# Mutating a minibinder against a Capnocytophaga C-type lysozyme inhibitor domain-containing protein

The target was a C-type lysozyme inhibitor domain-containing protein from Capnocytophaga.

Target sequence, possibly a single domain: MNKSKWNTQKIYSNTSFFLKGVTSLTLYNSGESKVYFRERTLEKGDYYLLEGDGTASDIDLEISFENGRGEAILDYRALQKCRTE

Starting binder sequence: SEKDEEKLERKLLKEIAKRAGFSDKEADEIWDENKDDLNKRFRKFKKRTKDPEKAIAAFVVMIQGLVDEANIAKKERDQ

Computed backbone of the complex, before any changes:
């Protein structure tokens, strides 16, 4: 069964995760706390935009919040090879 | 309106796909395969922010990812 190529995930506290084959990614600060991500500080209503370069990338992401809690929305698209195990 | 939004989405996708080297016919195929998901995604982006320019910028990034996927698949076939 093929997985969806479009993924949305809400994040409420400091977290790390690894994504494989990412072709696009946005991180939106939907909460009141500042979001710290990849040398950026996102205020409420700010986006981090990962522009594609024509390739798929494996990405190790670390997302943290002012005071350890907040709300952010991660959207990404990634290549999936799930037709065989 | 939904029709006006869909026309904008299609225009953006076709421009980005053609810039990446796809023919007009290839760009139409990418659109036809993805239009419902793209429309749903764009509406989600618009609901999150009161700044339509931010919604469009996020959507363009997502279109670029979709076009990059298609281009990677095309290059794999051509090898």
């Amino acid at each position: 069964m093929n997985k969806s190529k479009w993924n949305t995930q809400k994040i409420y506290s400091n977290t790390s995760f690894f994504l494989k084959g990412v072709t696009s990614l946005t991180l939106y600060n939907s909460g009141e706390s500042k979001v710290y991500f990849r040398e950026r500080t996102l205020e409420k209503g700010d986006y981090y935009l990962l522009e594609g370069d024509g390739t798929a990338s494996d990405i190790d992401l670390e997302i943290s919040f002012e005071n350890g809690r907040g709300e952010a929305i991660l959207d990404y698209r990634a290549l999936q090879k799930c037709r065989t195990e | 309106s939904e029709k006006d939004e869909e026309k904008l989405e299609r225009k953006l996708l076709k421009e980005i796909a053609k810039r990446a080297g796809f023919s007009d016919k290839e760009a139409d195929e990418i659109w036809d395969e993805n239009k419902d998901d793209l429309n749903k995604r764009f509406r989600k982006f618009k609901k999150r922010t009161k700044d339509p320019e931010k919604a469009i910028a996020a959507f363009v990034v997502m279109i670029q990812g979709l076009v990059d996927e298609a281009n990677i698949a095309k290059k794999e076939r051509d090898q």

However plausible they seem, the structures and binding effects below were computed, not measured.

## 1. K54->T, M62->L, G65->Q

K54->T, M62->L and G65->Q, all on binder helix 3, were predicted to impair binding severely, so the starting design stayed the running best. K54 had formed a salt bridge with target D46, M62 had rested on target W6, and G65 had grazed target T23 and S24. The mutant could not be placed reliably. Glutamine may have lacked room at 65, though no single mutation could be blamed.

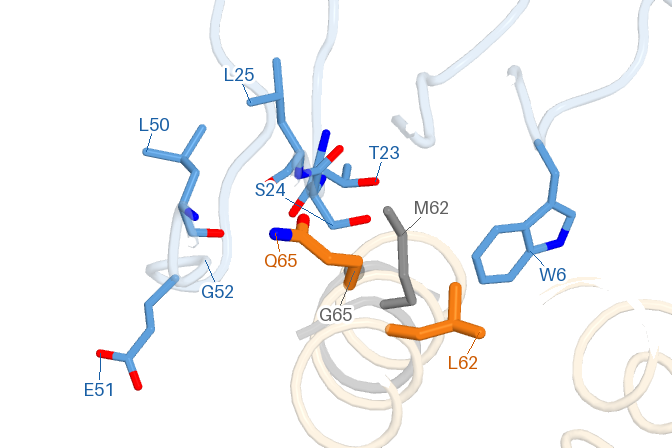
G65->Q and M62->L overlaid on the earlier pose near target W6, T23 and S24, with old side chains gray, new ones orange and target residues blue. These views use one predicted model apiece and draw its polar contacts as dashes; the discussion ignores those that don't recur across predictions.

## 2. N34->D, R48->L, L66->F

With N34->D, R48->L and L66->F, computed binding went down sharply, and no dependable complex emerged. N34 and L66 had contributed little contact, whereas R48 on helix 2 had engaged target Y28, I73 and D75. Leucine cannot form arginine's salt bridge to D75, making that mutation the likeliest suspect of the three.

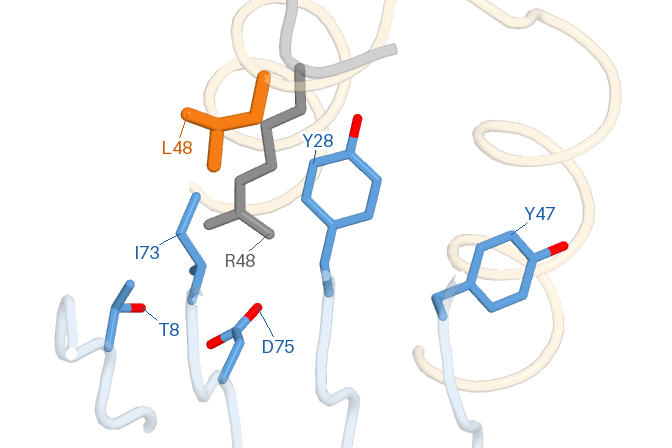
R48->L beside target Y28, I73 and D75.

## 3. V61->T

V61->T on helix 3 was predicted to be tolerated, with no clear gain, and was not kept. Valine had packed against target T26 and L49. Threonine retained only T26, and binder T49 lost contact with target Y28. The similar size and branching of the two side chains probably made the exchange mild.

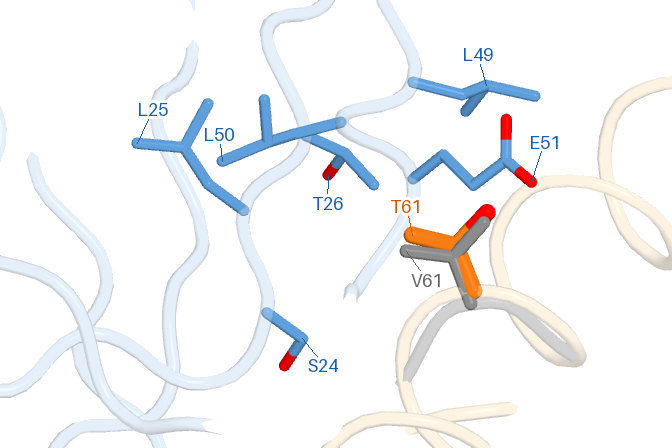
V61->T near target T26 and L49.

## 4. I72->R

The modelled interaction got much weaker with I72->R. This isoleucine, late in helix 3, had leaned on T55 in a target loop, and the mutant had no trustworthy bound position. The site probably suited a compact nonpolar side chain better than a long, charged one.

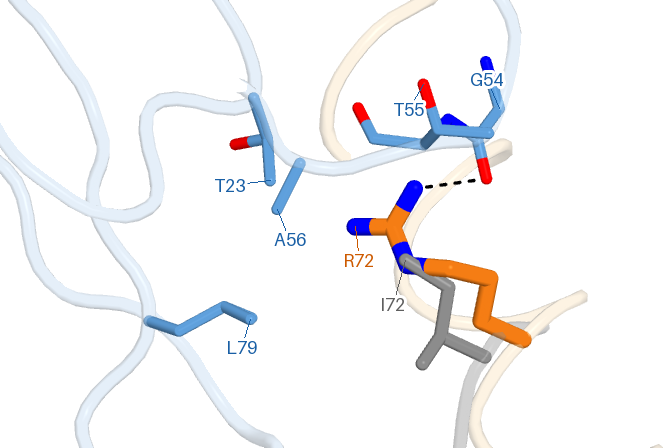
I72->R beside target G54, T55 and L79.

## 5. F45->Y, R48->F, A58->Y

Together, F45->Y, R48->F and A58->Y were predicted to be highly damaging. F48 only brushed target Y28, giving up arginine's contacts with target I73 and D75, and Y45 made little contact. Position 58 shifted from target Y47 to T26, while binder K54 lost its salt bridge. The new rings apparently could not make up for the lost charge pairs.

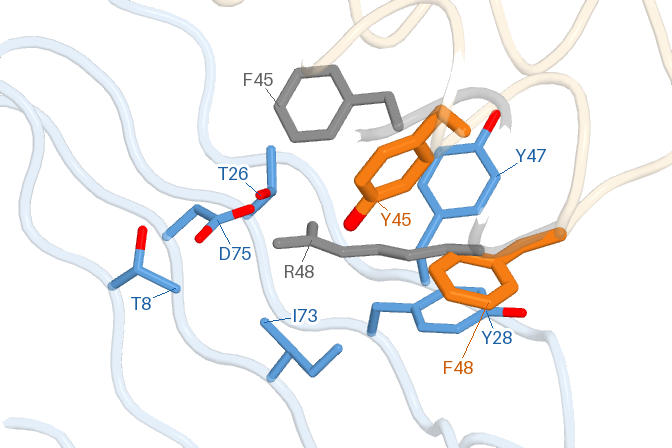
R48->F and F45->Y near target Y28, Y47 and D75.

## 6. G65->V

The G65->V mutant was expected to be a far weaker binder. Glycine had lain just against target T23 and S24, and with valine the binding geometry became uncertain. As a lone mutation, this suggested that helix 3 passed too close to the target here to admit a branched side chain.

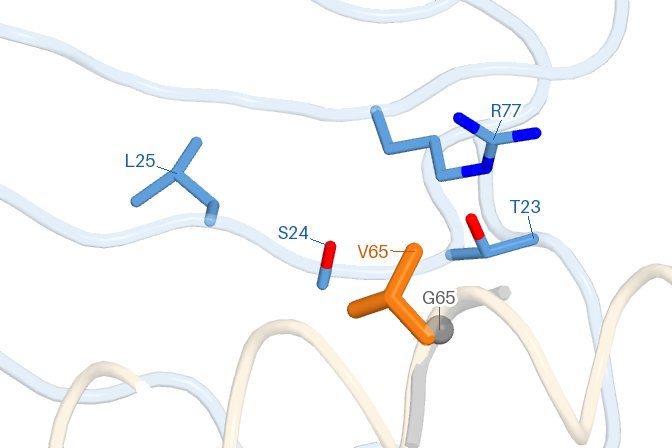
G65->V overlaid on the earlier pose near target T23 and S24.

## 7. R41->T, M62->L, L66->Q

Computed binding went down with R41->T, M62->L and L66->Q. T41 still touched target W6 but lacked arginine's hydrogen bond to target T8 and salt bridge to D75. Binder K44 took over both, and L62 and Q66 packed against target R77, so the contacts offered no clear reason for the decline.

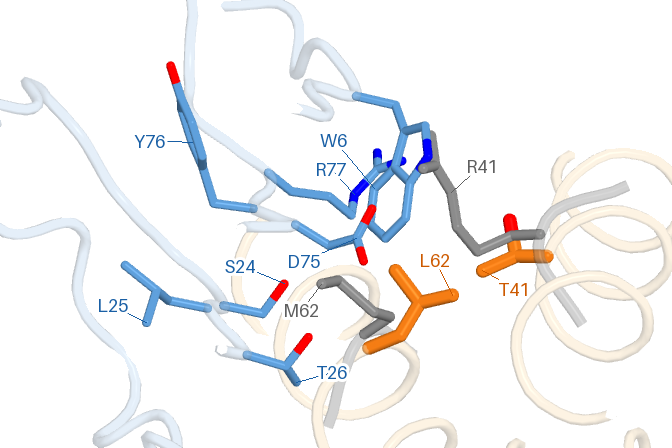
M62->L and R41->T around target W6, D75 and R77.

## 8. A57->I, G65->F, I72->L

A57->I, G65->F and I72->L were predicted to impair binding greatly, leaving no credible bound arrangement. A57 had only skimmed target L49, while I72 had sat against target T55. Given the valine result, crowding between F65 and target T23 and S24 seemed likely, but the other two mutations could not be judged separately.

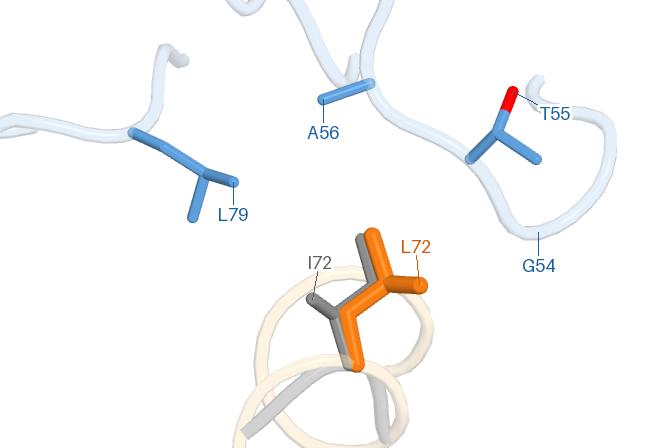
I72->L overlaid on the earlier pose near target T55 and L79.

## 9. R41->Q

R41->Q on helix 2 was predicted to improve binding, and this mutant became the running best. Glutamine stayed against target W6 while giving up the bonds to T8 and D75. Binder F59, V61 and M62 gained contacts with target W6, E51 and S24 respectively, although binder T49 left target Y28. Better seating of helix 3 may have outweighed the lost salt bridge.

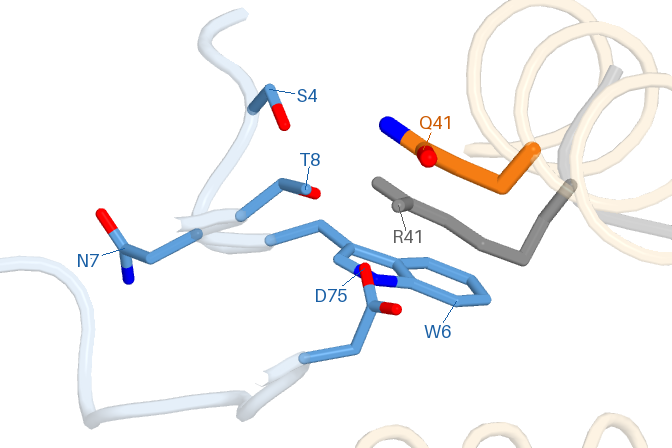
R41->Q beside target W6, T8 and D75.

## 10. E33->D, L38->A, A58->K

Adding E33->D, L38->A and A58->K made the modelled interaction weaker. Positions 33 and 38 had little or no contact either way. K58 left target Y47 for T26 and paired with D75, while binder R48 lost its hold on target D75 and Y28. The lysine may have competed with R48 for the same carboxylate.

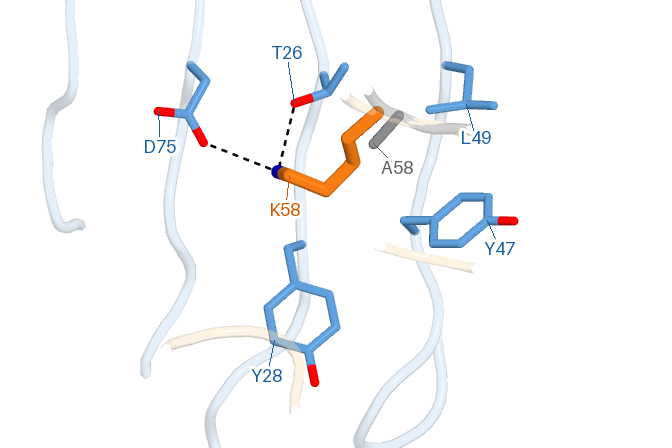
A58->K near target T26, Y47 and D75.

## 11. K54->H

K54->H, early in helix 3, was predicted to be damaging. Histidine kept the packing against target Y47 but lost the salt bridge to D46 and the hydrogen bond to the G45 backbone. Binder F59 and M62 also lost contacts. Being shorter and mostly neutral, histidine was probably a poor partner for the aspartate.

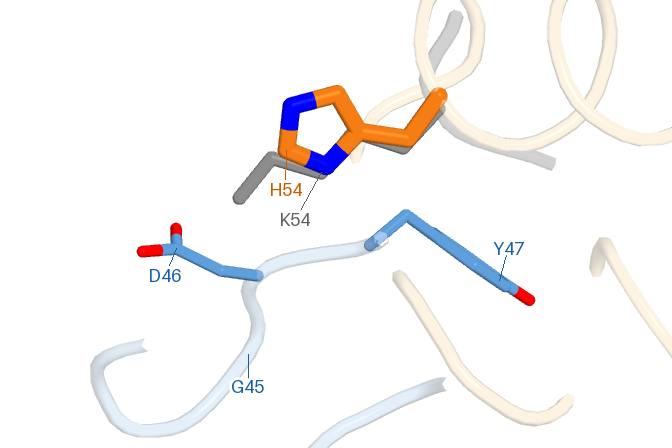
K54->H beside target G45, D46 and Y47.

## 12. Q41->D, F45->D, R48->Q

Computed binding fell steeply with Q41->D, F45->D and R48->Q, and the mutant's placement was unresolved. Q41 and F45 had covered target W6, and F45 and R48 had met target D75. Adding two acids while removing a positive charge plausibly made this face of helix 2 repel D75.

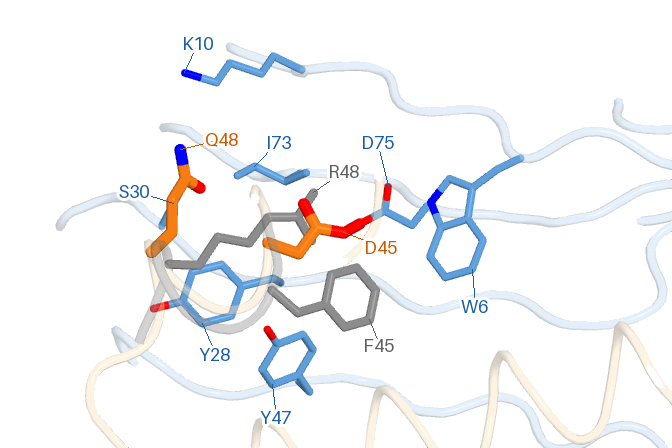
R48->Q and F45->D near target W6, Y28 and D75.

## 13. F45->Y, K54->R, A57->M

The mutant carrying F45->Y, K54->R and A57->M was expected to be a weaker binder. Y45 added a hydrogen bond to target T26, and M57 packed against target L49. R54 preserved lysine's polar bonds but lost target Y47. These mostly favorable-looking contacts did not account for the result.

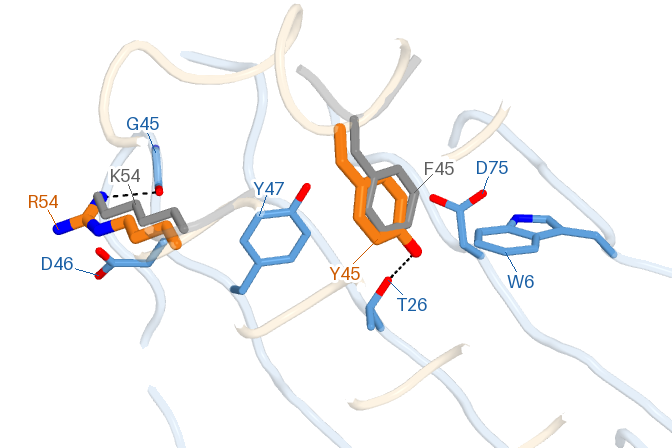
F45->Y and K54->R around target T26, D46 and Y47.

## 14. M62->Q, G65->Y, L66->E

M62->Q, G65->Y and L66->E were predicted to be very damaging, and no reliable complex was obtained. M62 had nestled among target residues including W6, T26 and R77. The G65 backbone had bonded to target T23, and L66 had lain against R77. A bulky replacement for glycine was again the leading suspect.

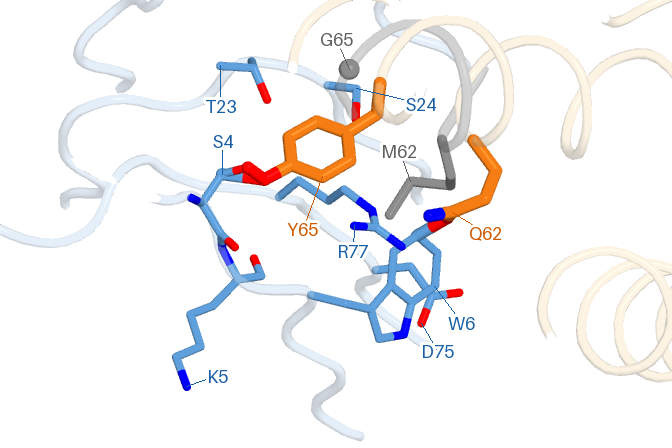
M62->Q and G65->Y near target W6, T23 and R77.

## 15. E15->R, F45->L, M62->Q

With E15->R, F45->L and M62->Q, computed binding went up, and all three joined Q41 in the running best. Position 15, on helix 1, had no lasting target contact. L45 gave up target W6 and D75 and only grazed Y47, while Q62 kept just W6 of methionine's partners. This thinner interface did not explain the gain, but it showed that glutamine could be accommodated at 62.

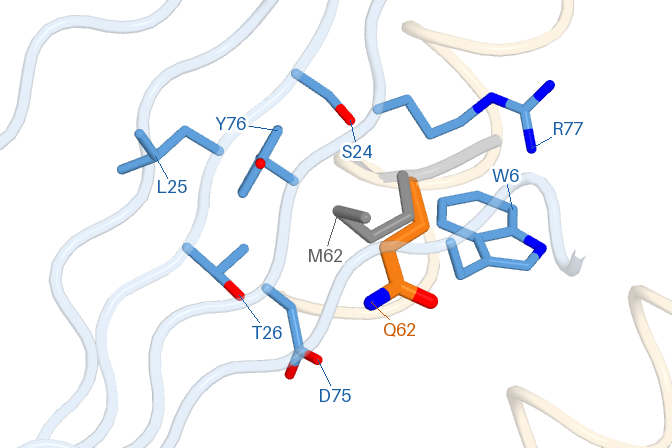
M62->Q among target W6, T26, D75 and R77.

## 16. N39->K

N39->K on helix 2 left computed binding essentially unchanged and was not carried forward. Neither residue touched the target consistently. A salt bridge appeared elsewhere, between binder E76 and target K81, without evident benefit.

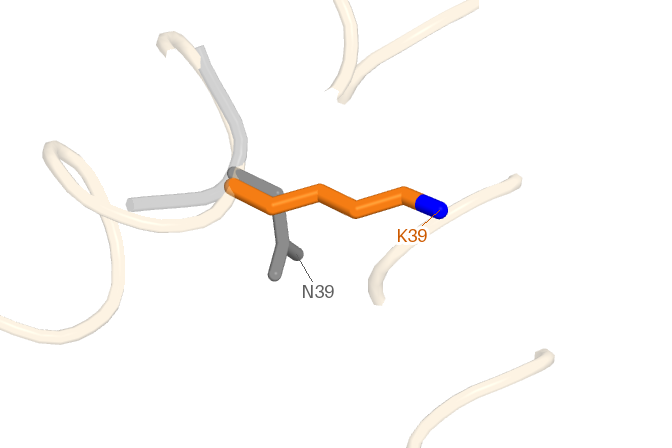
N39->K, with no target residue near enough to be drawn.

## 17. L38->V, P52->A, V61->T

L38->V, P52->A and V61->T were predicted to be advantageous and entered the running best. V38 packed against target W6, which leucine had only brushed, T61 retained target T26 and L49, and position 52 stayed off the interface. Binder Q62 gained a hydrogen bond to T26 and binder L45 settled against target Y47, though K54 lost target G45 and Y47. V61->T alone had been neutral, so the gain may have come from its companions or from the changed background.

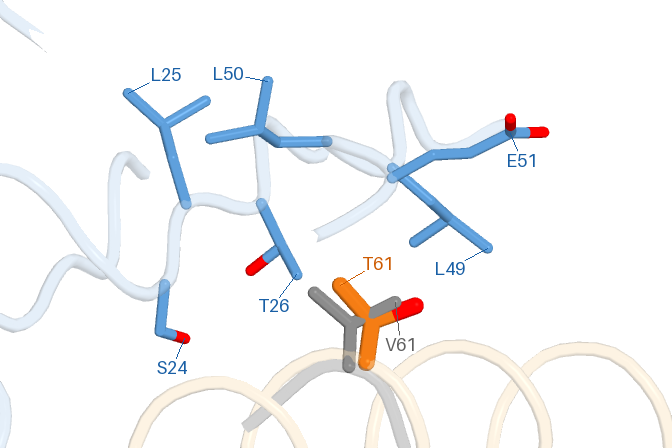
V61->T beside target S24, T26 and L49.

## 18. L45->F, R48->E, L66->Q

The modelled interaction got far weaker with L45->F, R48->E and L66->Q, and none was kept. F45 still met target Y47, while Q66 kept target R77 but lost W6. E48 preserved the hydrogen bonds to target Y28 and Y47 but put a negative charge beside D75. Turning attraction into repulsion was probably the main cost.

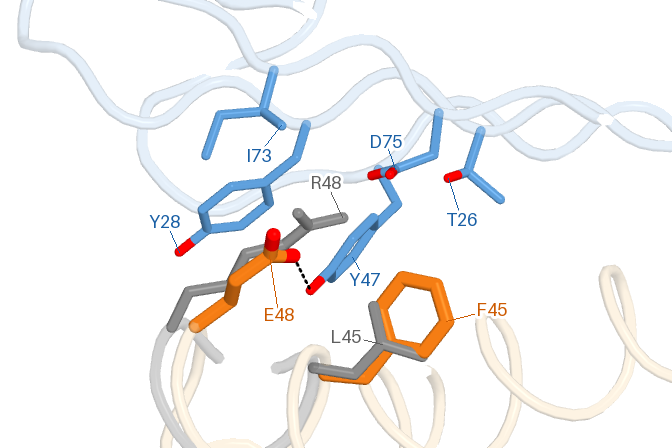
R48->E and L45->F near target Y28, Y47 and D75.

## The overall best design and what the target wanted

Mutant 17 was the overall best and was expected to be a much stronger binder than the start, with a confidently modelled interface. It carried E15->R, L38->V, R41->Q, F45->L, P52->A, V61->T and M62->Q.

Final binder sequence: SEKDEEKLERKLLKRIAKRAGFSDKEADEIWDENKDDVNKQFRKLKKRTKDAEKAIAAFVTQIQGLVDEANIAKKERDQ

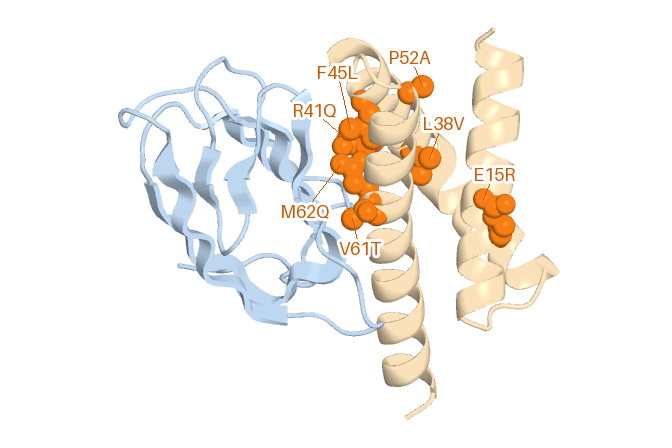
The final complex, with the target pale blue, the binder pale orange and side chains that differ from the start as orange spheres.

The predictions favored helices 2 and 3 lying against the target's strands and adjoining loops, with well-placed charges. Binder R48 and K44 paired with target D75, binder K54 with target D46, and binder E69 with target R77. Every mutant lacking R48 was predicted to bind far more weakly, although each carried other mutations too. More positive charge near D75 was not automatically helpful, since glutamine was preferred to arginine at 41.

Between the charges, the favored design used mostly medium-sized side chains. Binder V38, Q41, Q62, I63 and L66 surrounded target W6, binder L45 and A58 met target Y47, and binder T61 and Q62 met target T26. Further along, the models favored glycine at 65, close to target T23, and isoleucine at 72 against target T55 and L79.

The predictions argued most directly against bulk at 65, arginine at 72 and histidine at 54. Combined mutations also suggested avoiding acids facing target D75 and large side chains at 58.